The starting design is a 66-residue minibinder that lies along a strand of the protein-export protein SecB and leans against the neighbouring helices.

Target: MDKNRGERNIMEQKNNPKISFENYRINKLLLRDLEEGEKEGQIGISIGLNDKKNQVKLGIDITTKTRFVEIEMLGVFEFDEKTPEDEKEKFLEINGAAILYPYIRAYISTITSFNKEGNALIIPTINFQSLYEERVKKQKEKSKTNTKKTNTKAK

Starting design: QELKDEFPDEIDIKKFVLRNPDNGSPLYVIFVYIRKNGVKFIRIIIRPDPDIDYDEVKKKVKEKLE

In silico complex, binder last:
């Protein structure tokens, strides 16, 4: 009788592949004063997947009015042995990044509040699913069409 | 666009504009996608203006691909 397992799978892992988040660590942390010529307001996101498709590196770099901040975290995942490679890549790029992001956000808030009065940096929420979907949509359009300089507003 | 000449396996670069949900201001986004020797790297830059430093993008990509 698999009734309890079925209900549990629906409630707990309905949308998740069979994976486990095994380990994480910070690979890089840099906090420094802004250098001459650097412009505030930039958020950089770096996502790296290894060739074995079991690790994601999420890097966040930020240029504020006074500081440059950079953090890179590594996440290690283990997938069911039959998980297709493209599903591993998609999970790491979306869900893996989303799992790591809250740690980075909290840490950045902490270290920027510690060194400068009244200026804790809270970076915005990032929707990694939406970023992935925009990238994939544009890839299909680019491979098919000669993108013209069409007015974005004709109506 | 010069990034495609530097990275031969796979590269794709996209630019688009999002709206800041708090105030409707434009957010300028660039995606750089690279695959080299089985390693995948994605760089996303978000700015309040369209002035993107592509030399910095190239440097960051090289640093991560080593």
């Amino acid at each position: 009788m698999d009734k309890n397992r079925g209900e549990r799978n629906i409630m707990e892992q309905k949308n998740n592949p069979k994976i486990s988040f095994e380990n994480y660590r910070i690979n890089k942390l840099l906090l420094r004063d802004l250098e001459e010529g650097e412009k505030e307001g930039q958020i950089g996101i770096s996502i790296g997947l290894n060739d074995k498709k079991n690790q994601v590196k999420l890097g966040i770099d930020i240029t504020t009015k006074t500081r440059f901040v950079e953090i890179e975290m590594l996440g290690v995942f283990e997938f069911d042995e039959k998980t297709p490679e493209d599903e591993k890549e998609k999970f790491l790029e979306i869900n893996g990044a989303a799992i790591l992001y809250p740690y980075i956000r909290a840490y950045i808030s902490t270290i920027t509040s510690f060194n400068k009065e009244g200026n804790a940096l809270i970076i915005p929420t990032i929707n990694f699913q939406s970023l992935y979907e925009e990238r994939v949509k544009k890839q299909k359009e680019k491979s098919k069409t000669n993108t013209k300089k069409t007015n974005t507003k004709a109506k | 666009q010069e990034l495609k000449d530097e990275f031969p396996d796979e590269i794709d670069i996209k630019k688009f504009v999002l709206r800041n949900p708090d105030n409707g201001s434009p957010l300028y986004v660039i995606f750089v996608y690279i695959r080299k020797n089985g390693v995948k790297f994605i760089r996303i830059i978000i700015r309040p203006d369209p002035d993107i430093d592509y030399d910095e993008v190239k440097k960051k990509v090289k640093e991560k691909l080593e």

The binder's third strand pairs with the target's through backbone hydrogen bonds, joining binder K40, I42, I44 and I46 to target L49, I47, I45 and I43. Its first two strands rest on the target helix that carries L131 and R135, and its second helix adds salt bridges. None of these binders has been made or assayed, so all structures and binding effects are predictions.

## Positions 14 and 46

What do K14E and I46F do together? Binder K14 lies against target K138 and Q139, while I46 pairs with the backbone of target I43. The variant is predicted to diminish binding and is dropped. E14 forms a salt bridge with target K142 and F46 reaches target I45, but binder R35 loses its bridge to target E89 and G38 its hydrogen bond to target K53. Those distant losses may outweigh the gains.

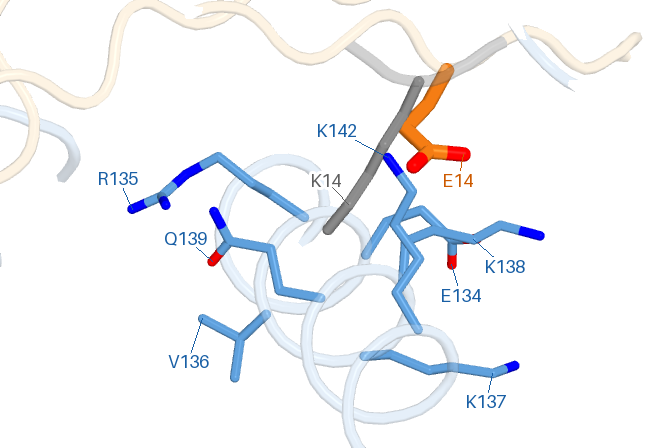
K14E near target K138, Q139 and K142, with the old side chain gray, the new one orange and target residues blue. These views use one predicted model apiece and draw its polar contacts as dashes; the text counts only contacts that most of the models share.

## Position 39

How does V39W fare? Binder V39 only grazes target L49 and D51. The mutation is predicted to diminish binding, so valine stays. Tryptophan spreads over target G48, L49, N50, Q55 and K57, yet binder K14, F16 and F31 lose contacts with the target helix. The bulky ring may tilt the binder away from it.

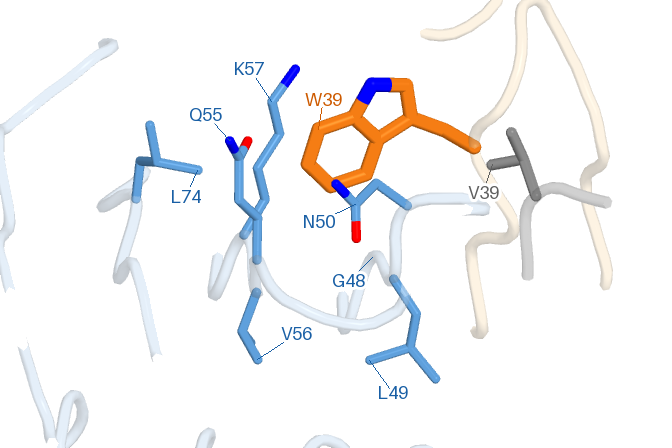
V39W beside target G48, L49, N50, Q55 and K57.

## Position 44

What happens with I44F? Binder I44 pairs with target I45 and nestles against it and L131. This mutation is predicted to boost binding, and the variant becomes the best design so far. F44 keeps those contacts and adds target R135. Binder F31 trades target L131 for K138 and Q139, and Y33 also reaches Q139. The ring probably fills the space between the target's strand and helix more completely.

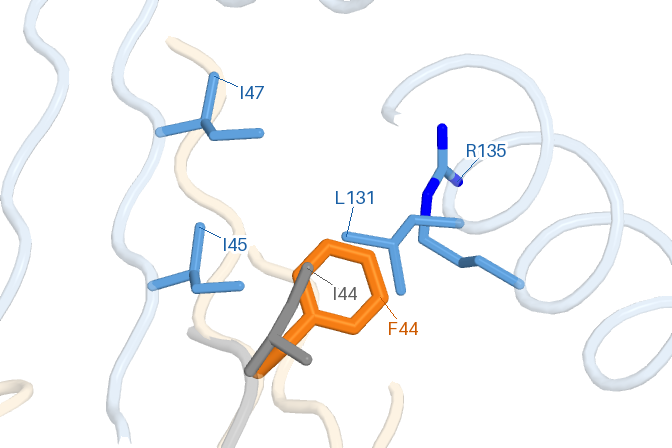
I44F among target I45, I47, L131 and R135.

## Positions 43 and 63

What comes of R43L with E63D? Binder R43 hydrogen-bonds to target S46 and forms a salt bridge with D61, while binder E63 bridges to target K28. Predicted binding is essentially unchanged, and neither mutation is kept. L43 rests on target S46, and D63 has no lasting contact. Binder K60 picks up target D61, which may offset the lost bridges.

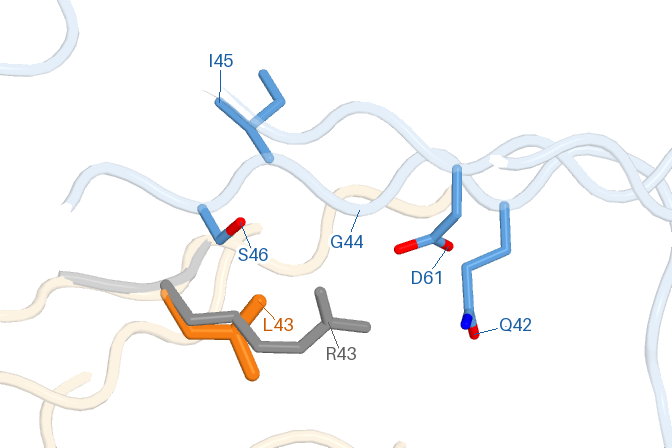
R43L near target S46 and D61.

## Positions 31 and 43

How about F31N with R43N? Binder F31 covers target R135, K138 and Q139, and R43 engages target S46 and D61. Together they are predicted to diminish binding and are discarded. N43 keeps the hydrogen bond and binder K60 again takes up target D61, but N31 touches only target R135. Since the previous variant tolerated losing R43, the missing ring is the likelier cause.

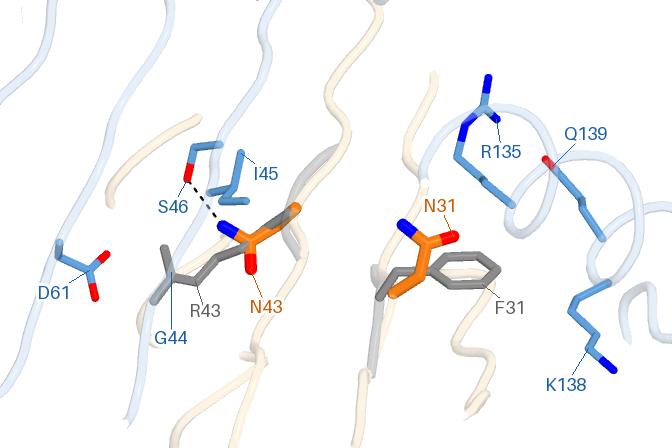
R43N and F31N with target S46, D61, R135, K138 and Q139.

## Positions 33 and 46

What is the effect of Y33L and I46A? Binder Y33 leans on target R135 and Q139, and I46 pairs with target I43. The pair is predicted to diminish binding and is set aside. A46 keeps the backbone pairing, but L33 no longer reaches target Q139, and binder K64 loses its bridge to target E70. Either smaller side chain could loosen the fit.

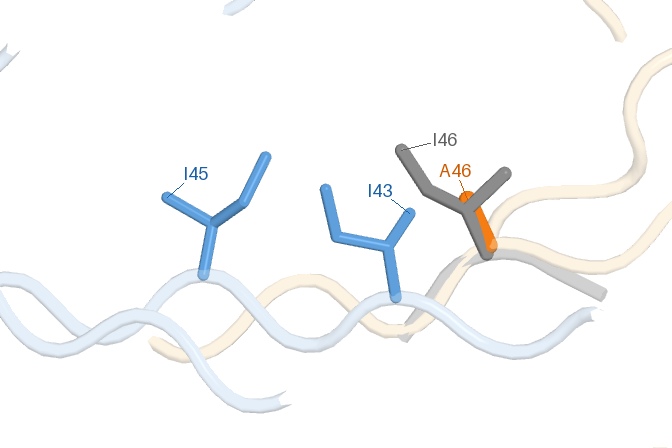
I46A beside target I43 and I45.

## Positions 14 and 46 again

Where do K14R and I46M lead? Binder K14 sits against target K138, and I46 bonds to the backbone of target I43. This variant is predicted to diminish binding sharply and is not kept. R14 lies against target K142 instead, M46 stays paired, and binder D51 loses its bridge to target K39. These modest changes do not explain so large a drop.

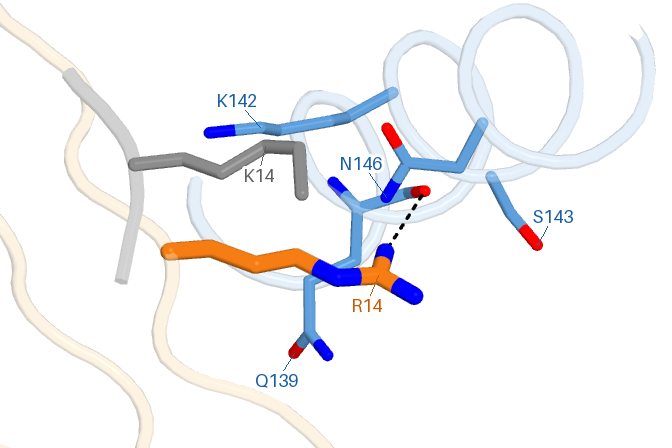
K14R near target Q139 and K142, with the old binder laid onto the new pose.

## Positions 43 and 44

What follows from R43K and F44R? Binder R43 engages target S46 and D61, while F44 sits among target I45, L131 and R135. The combination is predicted to diminish binding greatly, and both are dropped. The variant has no reliable modelled placement, so its contacts are unknown. A plausible cause is R44, which would bring positive charge into a largely nonpolar site beside target R135.

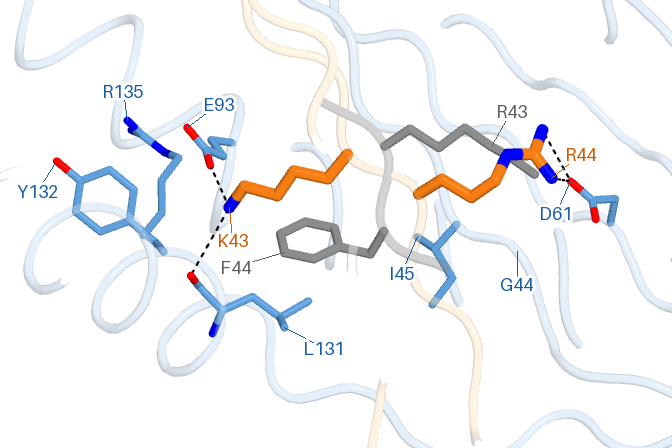
R43K and F44R with target I45, D61, L131 and R135.

## Position 44 alone

What does F44N do? Binder F44 pairs with target I45 and presses its ring against I45, L131 and R135. The mutation is predicted to diminish binding steeply, so phenylalanine stays. N44 keeps only the backbone pairing, the binder shifts, and its D12 loses a hydrogen bond to target Q139. Taken with isoleucine and arginine, this suggests that the site needs nonpolar bulk.

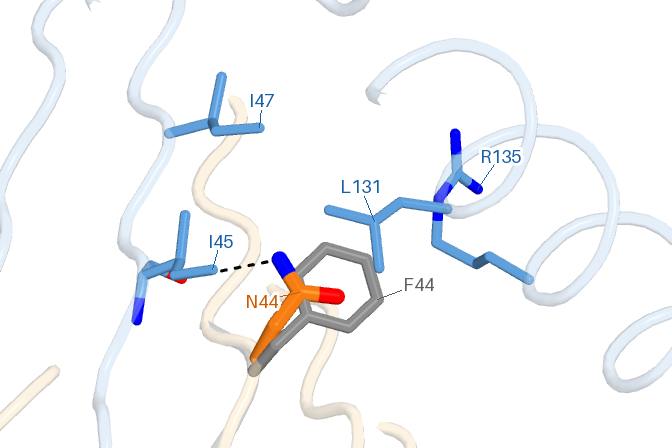
F44N among target I45, I47, L131 and R135.

## Positions 12 and 41

How do D12S and F41Y fare? Binder D12 hydrogen-bonds to target Q139, and F41 rests on target S46. Binding is predicted to stay about level, and neither is adopted. S12 only brushes target Q139, Y41 still rests on target S46, and binder K64 loses its bridge to target E70. Neither lost bond seems essential here.

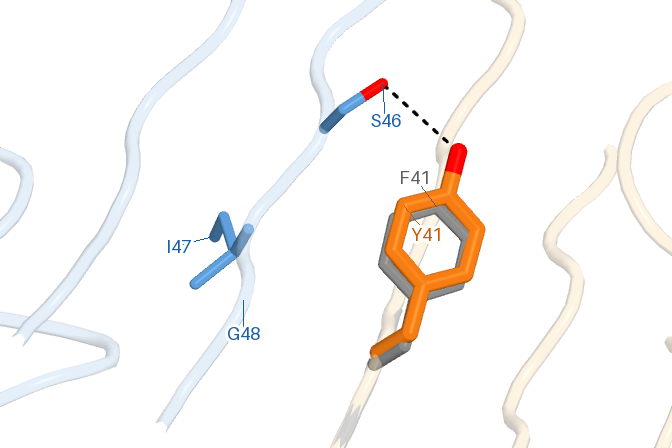
F41Y beside target S46, I47 and G48.

## Positions 12 and 38

What if D12S comes with G38V? Binder D12 bonds to target Q139, and the backbone of G38, in a loop, bonds to target K53. This pairing is predicted to diminish binding severely and is discarded. No dependable bound arrangement emerges. Because D12S was tolerated alongside F41Y, suspicion falls on G38V: the loop may need a backbone shape that glycine adopts easily and valine does not.

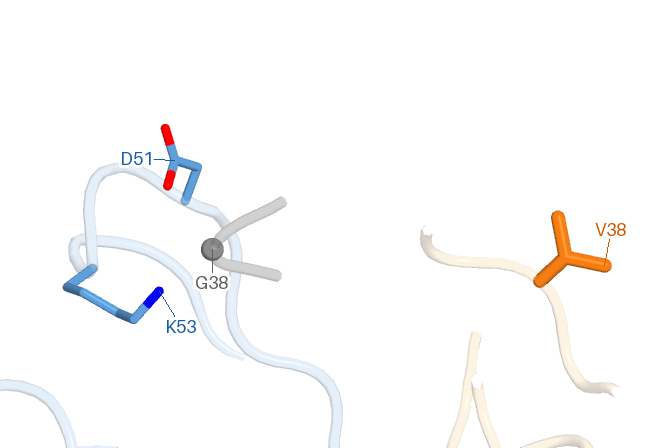
G38V near target D51 and K53, with the variant laid onto the earlier design's pose.

## Positions 30 and 41

What do I30T and F41L bring? Binder I30 has no lasting target contact, and F41 lies on target S46. The variant is predicted to boost binding and takes over as the best design so far, with both mutations. T30 also stays clear of the target, while L41 lightly touches target S46, I47 and G48. The contacts do not explain the gain, and neither mutation can be credited alone.

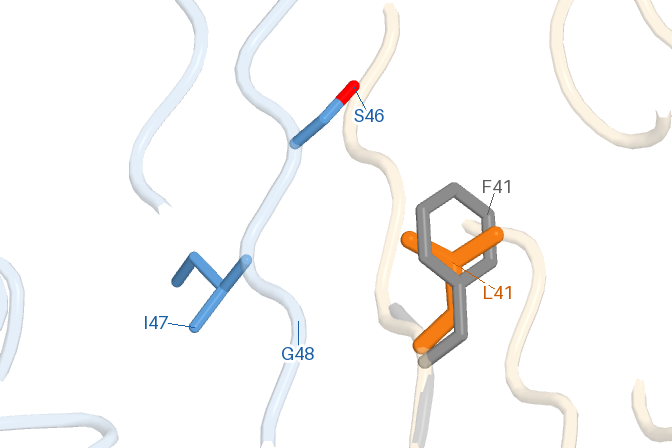
F41L beside target S46, I47 and G48.

## Position 55

Does D55E matter? Binder D55, in the second helix, makes no sustained contact with the target. Predicted binding hardly moves, and aspartate stays. E55 makes no such contact either, so a slightly longer side chain of the same charge probably has little to act on.

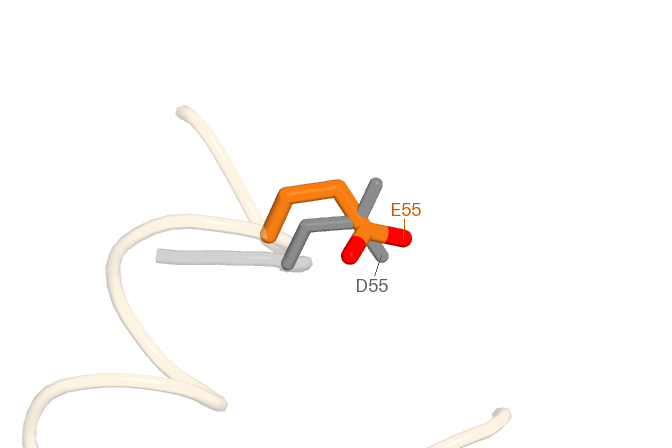
D55E, with no target residue close enough to be drawn.

## Positions 13 and 14

What results from I13A and K14V? Binder I13 has no regular target contact, while K14 lies along target K138 and K142, despite their like charge. The two are predicted to diminish binding and are dropped. A13 grazes target K142 and V14 retains only K138. Binder D12 gains contact with target K142 but loses its bond to Q139, and F44 slips off target I45. Shrinking these side chains may unsettle the sheet's fit.

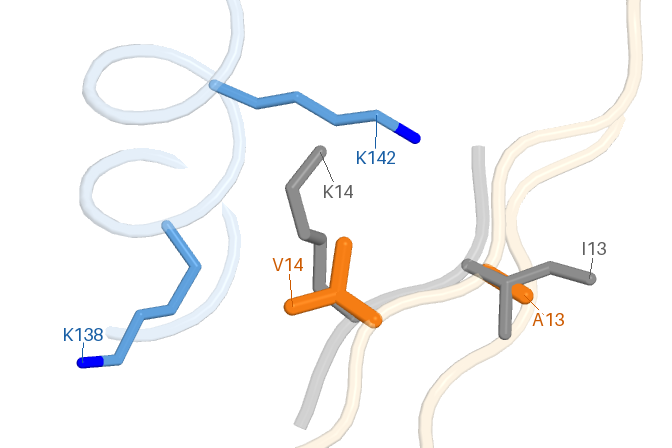
K14V and I13A near target K138 and K142.

## Position 48

How does P48V turn out? Binder P48 follows the third strand and sits against target G41. The change is predicted to diminish binding, so proline remains. V48 only skims target G41, and although binder I46 gains contact with target I45, binder K60 loses its bridge to target E70. Proline's rigidity may help position this loop and the helix after it.

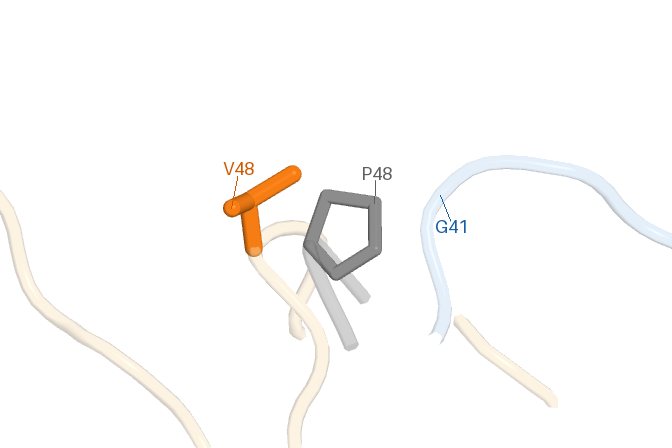
P48V beside target G41.

## Position 45

What does I45M change? Binder I45 rests against target Q42. The variant is predicted to bind about as well and is not carried forward. M45 makes the same contact, while binder R47 loses its hydrogen bond to target Q42. Either nonpolar side chain seems adequate here.

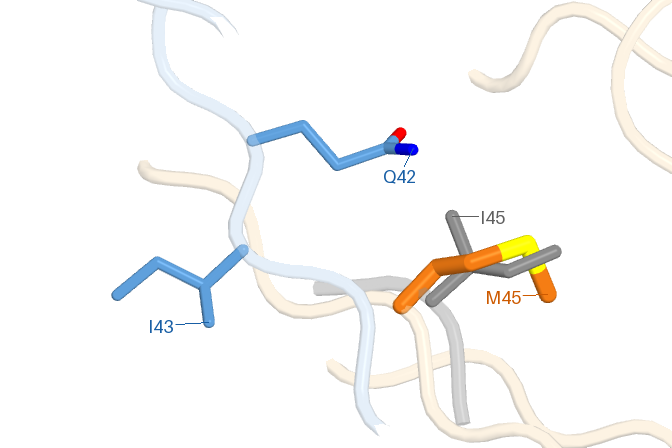
I45M beside target Q42 and I43.

## Position 15

And K15N? Binder K15 makes only glancing contact with target K138. No real change in binding is predicted, and lysine stays. N15 is just as peripheral, which probably explains the tolerance. Binder R47 loses its bond to target Q42 but also moves away from the like charge of target K39.

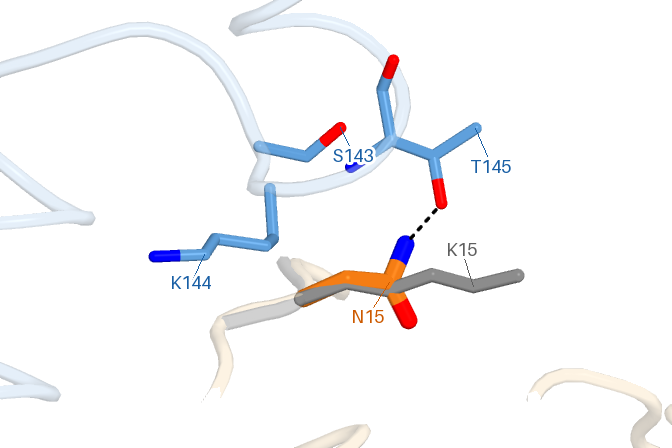
K15N near target S143, K144 and T145.

## The best design overall

The best design carries I30T, F41L and I44F. It is predicted to bind far better than the start, and its interface is modelled with confidence.

Final design: QELKDEFPDEIDIKKFVLRNPDNGSPLYVTFVYIRKNGVKLIRFIIRPDPDIDYDEVKKKVKEKLE

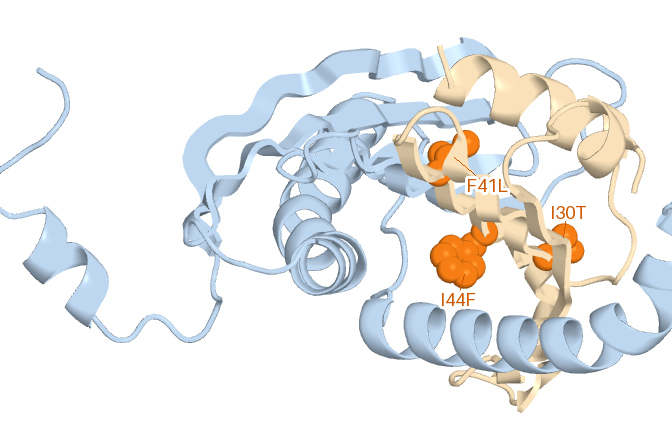
The whole final complex, with the target pale blue, the binder pale orange and side chains that differ from the start as orange spheres.

The predictions favor a binder strand paired with the target's from I43 to L49, with a large nonpolar side chain at binder position 44 against target I45, L131 and R135. Phenylalanine does best among those tried. They also favor keeping aromatic binder residues F31 and Y33 over the target helix, G38 and P48 in the loops, and K14 and I46, although of these only P48 was changed alone.

Around this core, binder R35 and K40 complement target E89 and E93, and K60 and K64 meet the acidic patch of target E70 and E72. Binder position 41 takes leucine, alongside T30, or an aromatic ring, while positions 15, 45 and 55 tolerate the substitutions tried.

The predictions argue against a polar or charged side chain at binder position 44, tryptophan at 39 and probably valine at 38. A new contact or salt bridge is no guarantee of better predicted binding when existing contacts are lost elsewhere.